Reshaping a nanobody against an HPr family protein

The target is an HPr family phosphocarrier protein from Marinococcus, or possibly one domain of it. Its site spans helices and adjoining loops, mixing hydrophobic side chains with charged ones.

Target sequence: MREVIVNIDSKQTISELSNLLQPFKAEVYLRKASEGNVQEINLKSFLGLVSTRLENGERVYLLAEGEDKEKALDAVEEYLS

Starting nanobody: QVQLQESGGGLVQAGGSLRLSCTVSGRIYFAYTLGWFRQAAGKGREFVAAMSKYDDDTYHTDSVKGRFTISKDSAKNTMYLQMNSLKPEDTAVYYCAHANLPDVTPDESDYVNWGQGTQVTVSS

A model of the two together, with the target as the first chain:
């Protein structure tokens, strides 16, 4: 599990994470605290991404499953940092 | 989109060395694998070497193995091809390209965007 503080610039969008991850076999999940609950999002899900309001400065946690999970986590961490 | 710029080509004597650079710009997050190809005059374009962005996984074609070394500087978004013990047969235009696949691949059809190429000429 990797901890990331969301920091994207104006040339990036959160929803592009689904496109970023399509060539990877791994499933990547993001967890964040939301008003007393833990919200978990599958980052390959465009609908999950657009319904979640990730903003710069938020602390999130990344998890992954699959044979290329470390490369997939590296790609997401680079995109979000 | 992803843009690629080669540099470092030139004229060198057999046995000499050159280092090629490939600088990546634009939508860099999607350039998972970078590769070098070369095309000699009148020949098809052939694979030379490739490297994954997210680990140190590399692959070199047999004819350059032990002589050419691919490496990267992630802070500069730059890939290098160190070419040692150059032979006249290495004379070609060298192209940098990227693939949207996280694993290294020698298959030209997997590469999406290409640089304009840099000429390497090895004299005998």
């Amino acid at each position: 599990m990797r901890e990331v503080i969301v920091n994207i610039d104006s040339k990036q969008t959160i929803s592009e994470l689904s496109n970023l991850l399509q060539p990877f076999k791994a499933e990547v999940y993001l967890r964040k605290a939301s008003e007393g609950n833990v919200q978990e999002i599958n980052l390959k899900s465009f609908l999950g991404l657009v319904s979640t309001r990730l903003e710069n400065g938020e602390r999130v946690y990344l998890l992954a499953e699959g044979e290329d999970k470390e490369k997939a986590l590296d790609a997401v961490e680079e995109y979000l940092s | 989109q992803v843009q690629l710029q080669e540099s470092g080509g030139g004229l060198v004597q057999a046995g000499g060395s050159l280092r090629l650079s490939c600088t990546v710009s634009g939508r860099i997050y999607f350039a998972y694998t970078l590769g070098w190809f070369r095309q000699a005059a009148g020949k098809g374009r052939e694979f030379v070497a490739a490297m994954s962005k997210y680990d140190d996984d590399t692959y070199h074609t047999d004819s350059v193995k032990g002589r050419f070394t691919i490496s990267k500087d992630s802070a500069k978004n730059t890939m290098y091809l160190q070419m040692n013990s150059l032979k006249p047969e290495d004379t070609a235009v060298y192209y940098c390209a990227h693939a949207n696949l996280p694993d290294v691949t020698p298959d030209e059809s997997d590469y999406v965007n290409w640089g304009q190429g840099t000429q390497v000429t090895v004299s005998s």

All structures and outcomes here are computed, and none is measured. Numbering runs sequentially along each chain rather than by an antibody scheme. Each design is made from, and compared with, the best so far, called the template.

Binder Y29 in CDR1 rests against target Q12, E78 and Y79, while binder Y54 in CDR2 lies on target K71, D74 and A75 and hydrogen-bonds to E78. What do Y29→L and Y54→S do together? They are predicted to be very harmful, leaving no reliable binding arrangement. Losing two rings probably removes much of the contact surface.

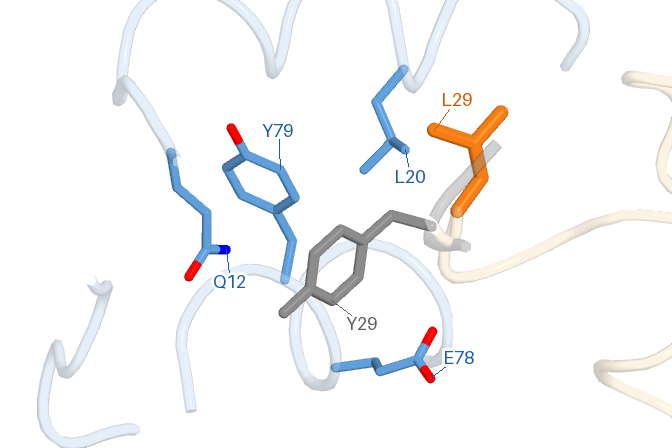
Y29→L overlaid on the template's pose, with the old side chain gray, the new one orange, and target Q12, L20, E78 and Y79 blue. Here and below, any dashes link polar atoms that lie close in one sampled model; the text goes by what most predictions agree on, which may be fewer bonds.

In CDR3, binder P102 touches target P23 and F24, and its backbone hydrogen-bonds to target K71. How does P102→W fare? The modelled interface deteriorates sharply, and the nanobody has no dependable placement. Tryptophan may be too bulky, or the loop may need proline's rigidity.

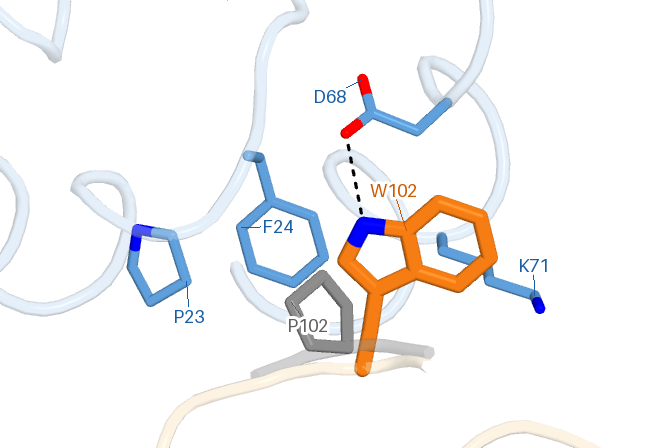
P102→W beside target P23, F24, D68 and K71.

Binder F30 covers target N19 and L20, and binder Y54 offers its hydroxyl to target E78. What follows from F30→R with Y54→F? The modelled interface improves, and this design becomes the template. R30 keeps the same partners, while F54 gives up the hydrogen bond and adds target F24. Binder Y32 gains target A75, and P102 loses its backbone bond. A less polar ring may settle better beside F24, though neither replacement is tested alone.

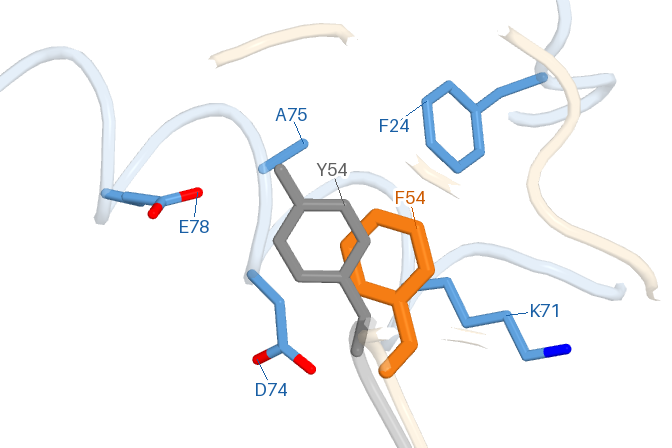
Y54→F among target F24, K71, D74, A75 and E78.

Binder R27, initially salt-bridged to target E16, now only grazes E16 and K11. What does R27→Y bring? It is predicted to be helpful and is carried forward. Y27 merely brushes target K11, E16 and Y79, but binder R30 gains a salt bridge to E16. Removing one arginine may free that carboxylate for the other.

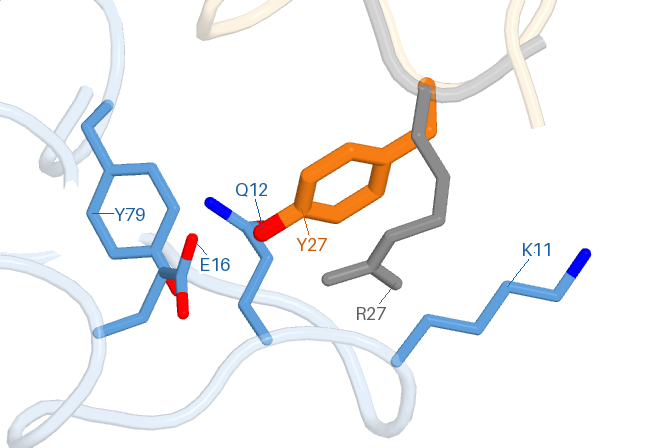
R27→Y near target K11, Q12, E16 and Y79.

With binder R30 bridging to target E16 and touching N19 and L20, what is the effect of R30→F? The modelled interface improves, giving a new template. F30 lies against all three residues, while binder Y27 now leans on target K11 and hydrogen-bonds to Y79. Covering hydrophobic L20 with a ring and seating Y27 apparently outweigh the salt bridge.

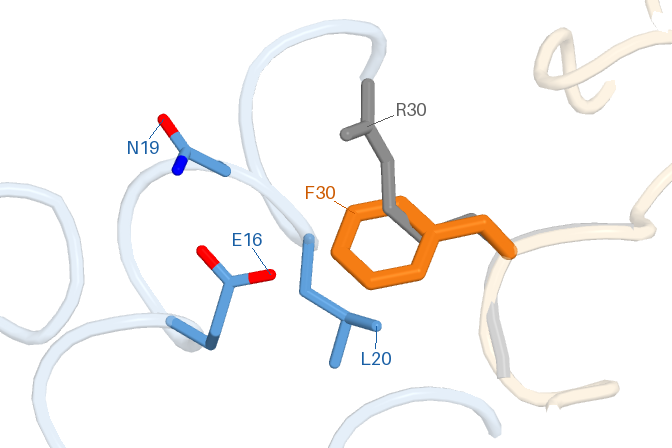
R30→F with target E16, N19 and L20.

Binder P102 sits against target P23 and F24, and binder D103 forms a salt bridge with target K71. What happens with P102→F and D103→R? The pair is predicted to be severely harmful, and no convincing complex emerges. Arginine may repel K71, and phenylalanine may distort the loop.

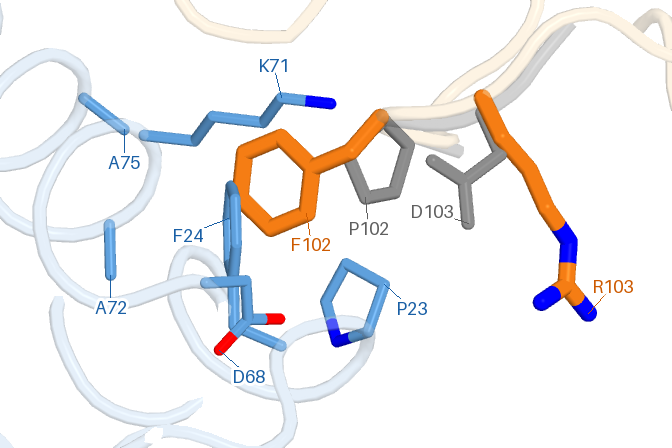
P102→F and D103→R overlaid on the template's pose, with target P23, F24, D68, K71, A72 and A75.

Binder A31 has no lasting target contact, and binder N100 only skims target P23. How do A31→V and N100→R turn out? Together they are predicted to be helpful, and both enter the template. Neither makes a new contact, and binder Y32 loses target A75, so the contacts do not explain the gain.

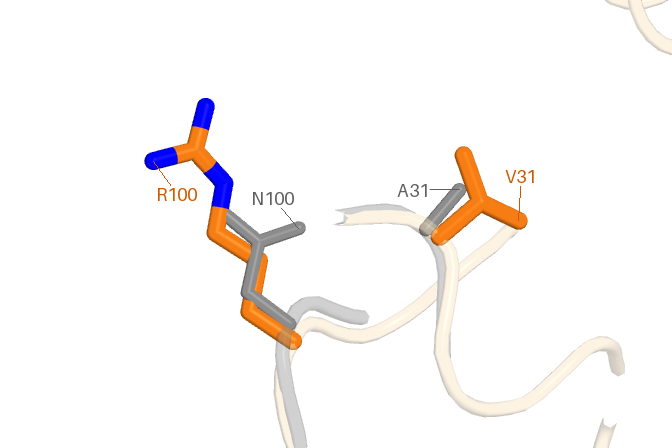
The binder replacements A31→V and N100→R.

Binder Y32 in CDR1 lies across target L20, P23 and F24 and hydrogen-bonds to the L20 backbone. What comes of Y32→Q? The modelled interface deteriorates. Q32 retains only F24, and binder F54 trades target F24 and K71 for E78. Glutamine probably cannot cover this hydrophobic patch, and a new salt bridge from binder D57 to K71 does not compensate.

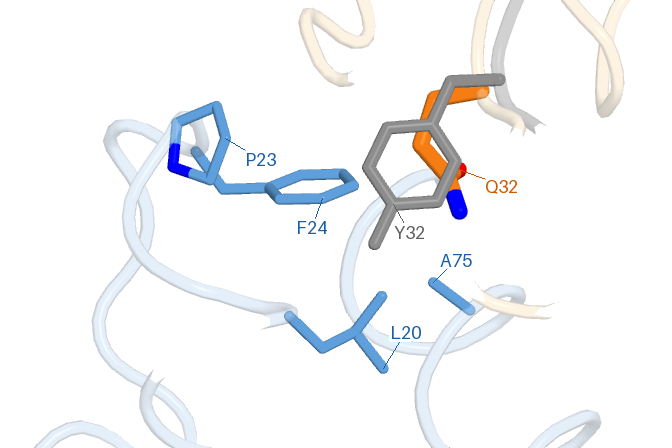
Y32→Q beside target L20, P23, F24 and A75.

Binder Y29 still contacts target Q12, E78 and Y79. What if Y29→F removes its hydroxyl? The replacement is predicted to be harmless but brings no clear gain, so the template keeps tyrosine. F29 has the same partners, suggesting that the hydroxyl contributes little.

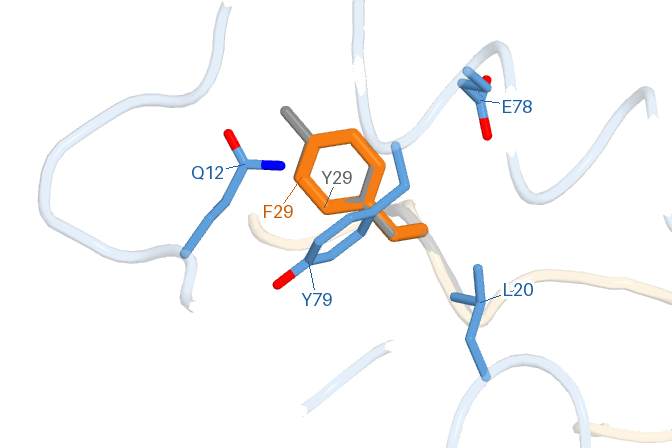
Y29→F with target Q12, L20, E78 and Y79.

Binder F30 meets target E16, N19 and L20, while binder S52 in CDR2 just reaches target K71. Where do F30→I and S52→R lead? The modelled interface deteriorates badly, with no trustworthy docking. Branched isoleucine may fit less well than a flat ring, or arginine may put unwelcome charge beside K71.

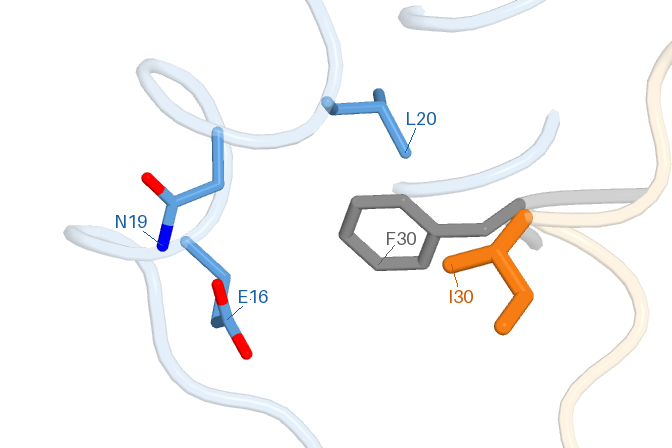
F30→I overlaid on the template's pose, with target E16, N19 and L20.

Binder Y32 bonds to the backbone of target L20, and binder F54 nestles among target F24, K71, D74 and A75. What do Y32→F and F54→K produce? They are predicted to be highly harmful, and the binding position becomes uncertain. The missing hydroxyl at 32 or a lysine facing K71 could be responsible.

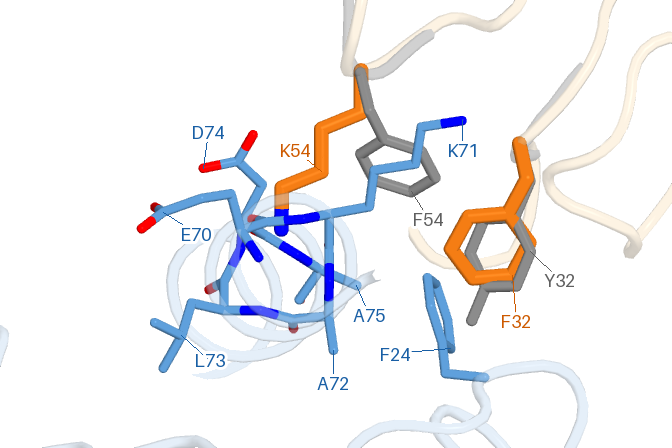
Y32→F and F54→K overlaid on the template's pose, near target F24, K71, D74 and A75.

Binder Y27 contacts target K11 and Y79, and binder K53 pairs with target E78. How does a design with Y27→R and K53→R compare? Its modelled interface deteriorates. R27 bonds to the K11 backbone and bridges to target E16, R53 keeps E78, and binder D57 bridges to target K71. These polar contacts seemingly fail to offset the lost bond to Y79 and binder F54's separation from target F24.

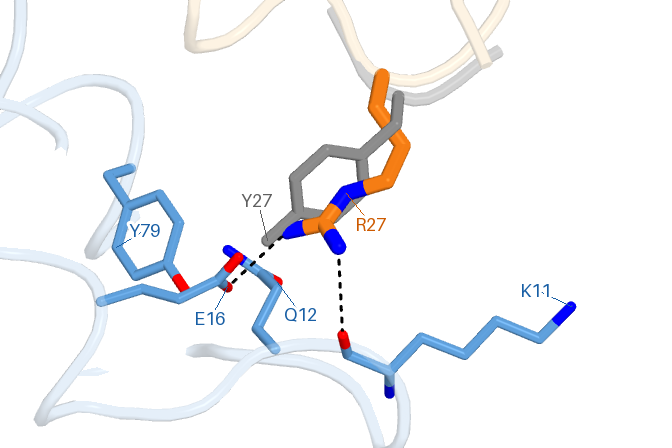
Y27→R near target K11, Q12, E16 and Y79.

What if Y27→R, beside target K11 and Y79, comes instead with F54→Y, beside target F24, K71, D74 and A75? This combination is predicted to be very harmful. R27 bridges to target E16, while Y54 loses F24 without regaining its bond to E78. The larger setback than in the previous design hints that a hydroxyl at 54 is costly, although position 53 also differs.

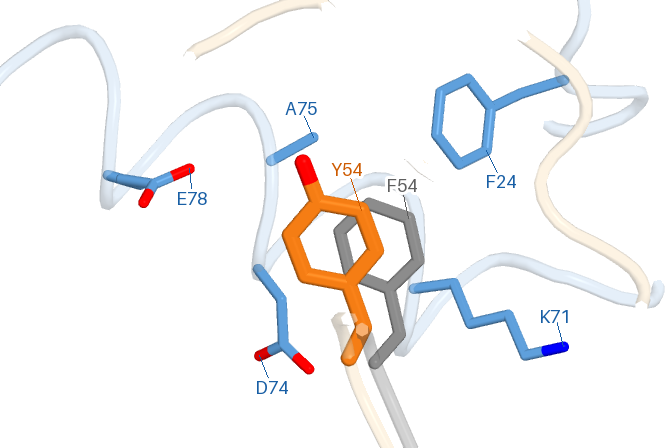
F54→Y among target F24, K71, D74, A75 and E78.

Binder Y29 lies by target Q12, E78 and Y79, and binder F54 by target F24, K71, D74 and A75. What results from Y29→A and F54→E? The modelled interface deteriorates greatly, leaving no well-defined complex. Both rings are gone, and glutamate may also repel D74.

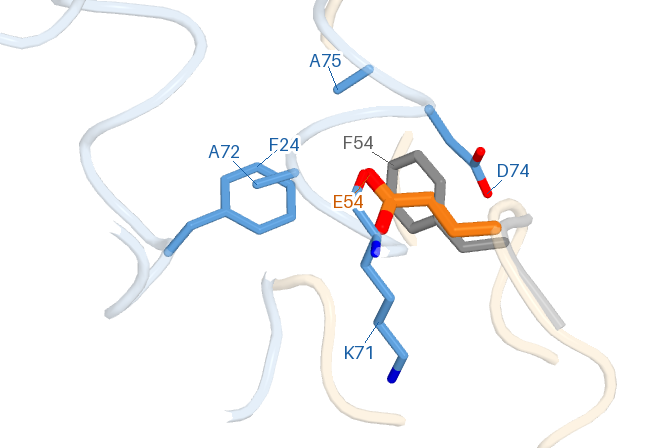
F54→E overlaid on the template's pose, with target F24, K71, A72, D74 and A75.

Binder P102 touches target P23 and F24 and, in the current template, again bonds through its backbone to K71. What does P102→R do? It is predicted to be strongly harmful, with no credible placement. As with tryptophan, a large side chain displaces a compact, rigid one, and the charge may be unwelcome near K71.

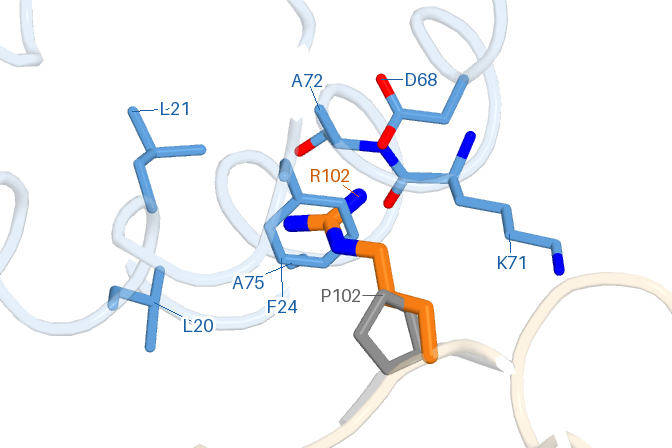
P102→R overlaid on the template's pose, near target L20, F24, D68 and K71.

Binder Y27 hydrogen-bonds to target Y79, and binder P102 abuts target P23 and F24. How do Y27→F and P102→A fare? The modelled interface deteriorates steeply, and no orientation is reliable. Alanine is unlikely to crowd the site, so proline's shape may matter, but the lost hydroxyl at 27 could also contribute.

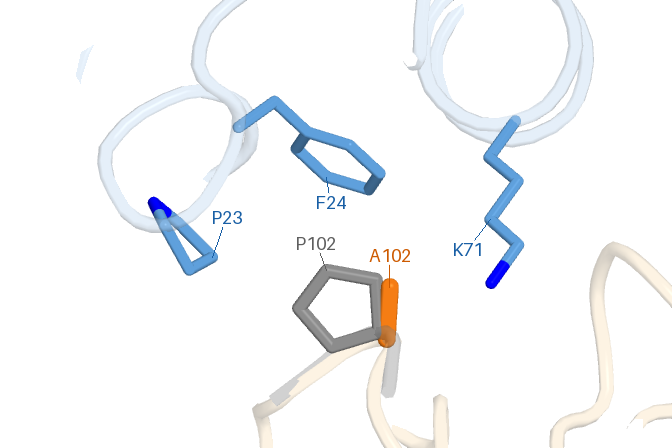
P102→A overlaid on the template's pose, with target P23, F24 and K71.

What does Y29→L do alone, where the binder's ring meets target Q12, E78 and Y79? It is predicted to be very harmful. L29 keeps those partners, but binder Y27 slips off target K11. Since phenylalanine is tolerated, a flat ring probably supplies a fit that leucine cannot.

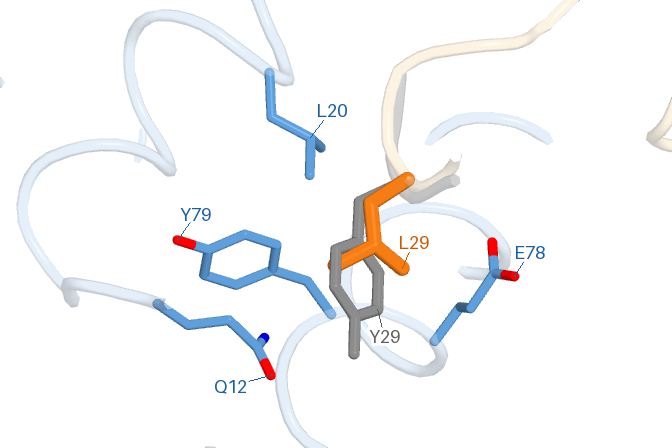
Y29→L beside target Q12, L20, E78 and Y79.

The best design carries R27→Y, A31→V, Y54→F and N100→R. Its interface is modelled with confidence and is predicted to be far better than the starting one.

Final nanobody: QVQLQESGGGLVQAGGSLRLSCTVSGYIYFVYTLGWFRQAAGKGREFVAAMSKFDDDTYHTDSVKGRFTISKDSAKNTMYLQMNSLKPEDTAVYYCAHARLPDVTPDESDYVNWGQGTQVTVSS

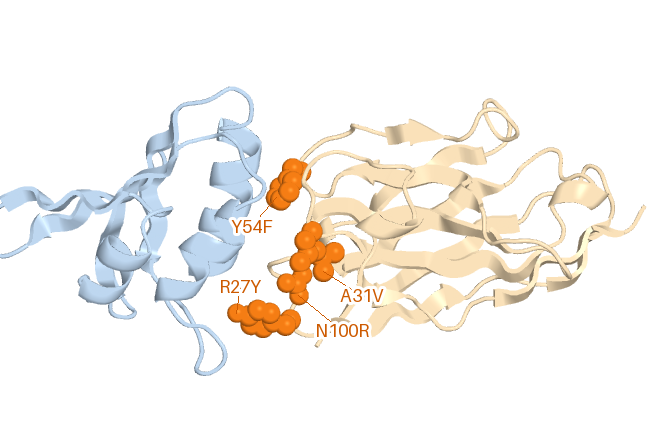
The whole final complex, with the target pale blue, the binder pale orange and side chains that differ from the start as orange spheres.

The predictions favor an aromatic CDR1: tyrosine at binder position 27 for target K11 and Y79, tyrosine or phenylalanine at 29 for Q12, E78 and Y79, phenylalanine at 30 over E16, N19 and L20, and tyrosine at 32 across L20, P23 and F24. They also favor phenylalanine at 54 and proline at 102, both against target F24. Around these, binder K53 pairs with target E78, and binder D55 and D103 with target K71, though none is tested alone. Binder V31 and R100 help as a pair for unclear reasons.

The predictions disfavor stripping these rings, putting large side chains at 102 and, on the evidence of designs that alter more than charge, adding positive charge near target K71. Extra salt bridges are not expected to make up for lost aromatic contact at this site.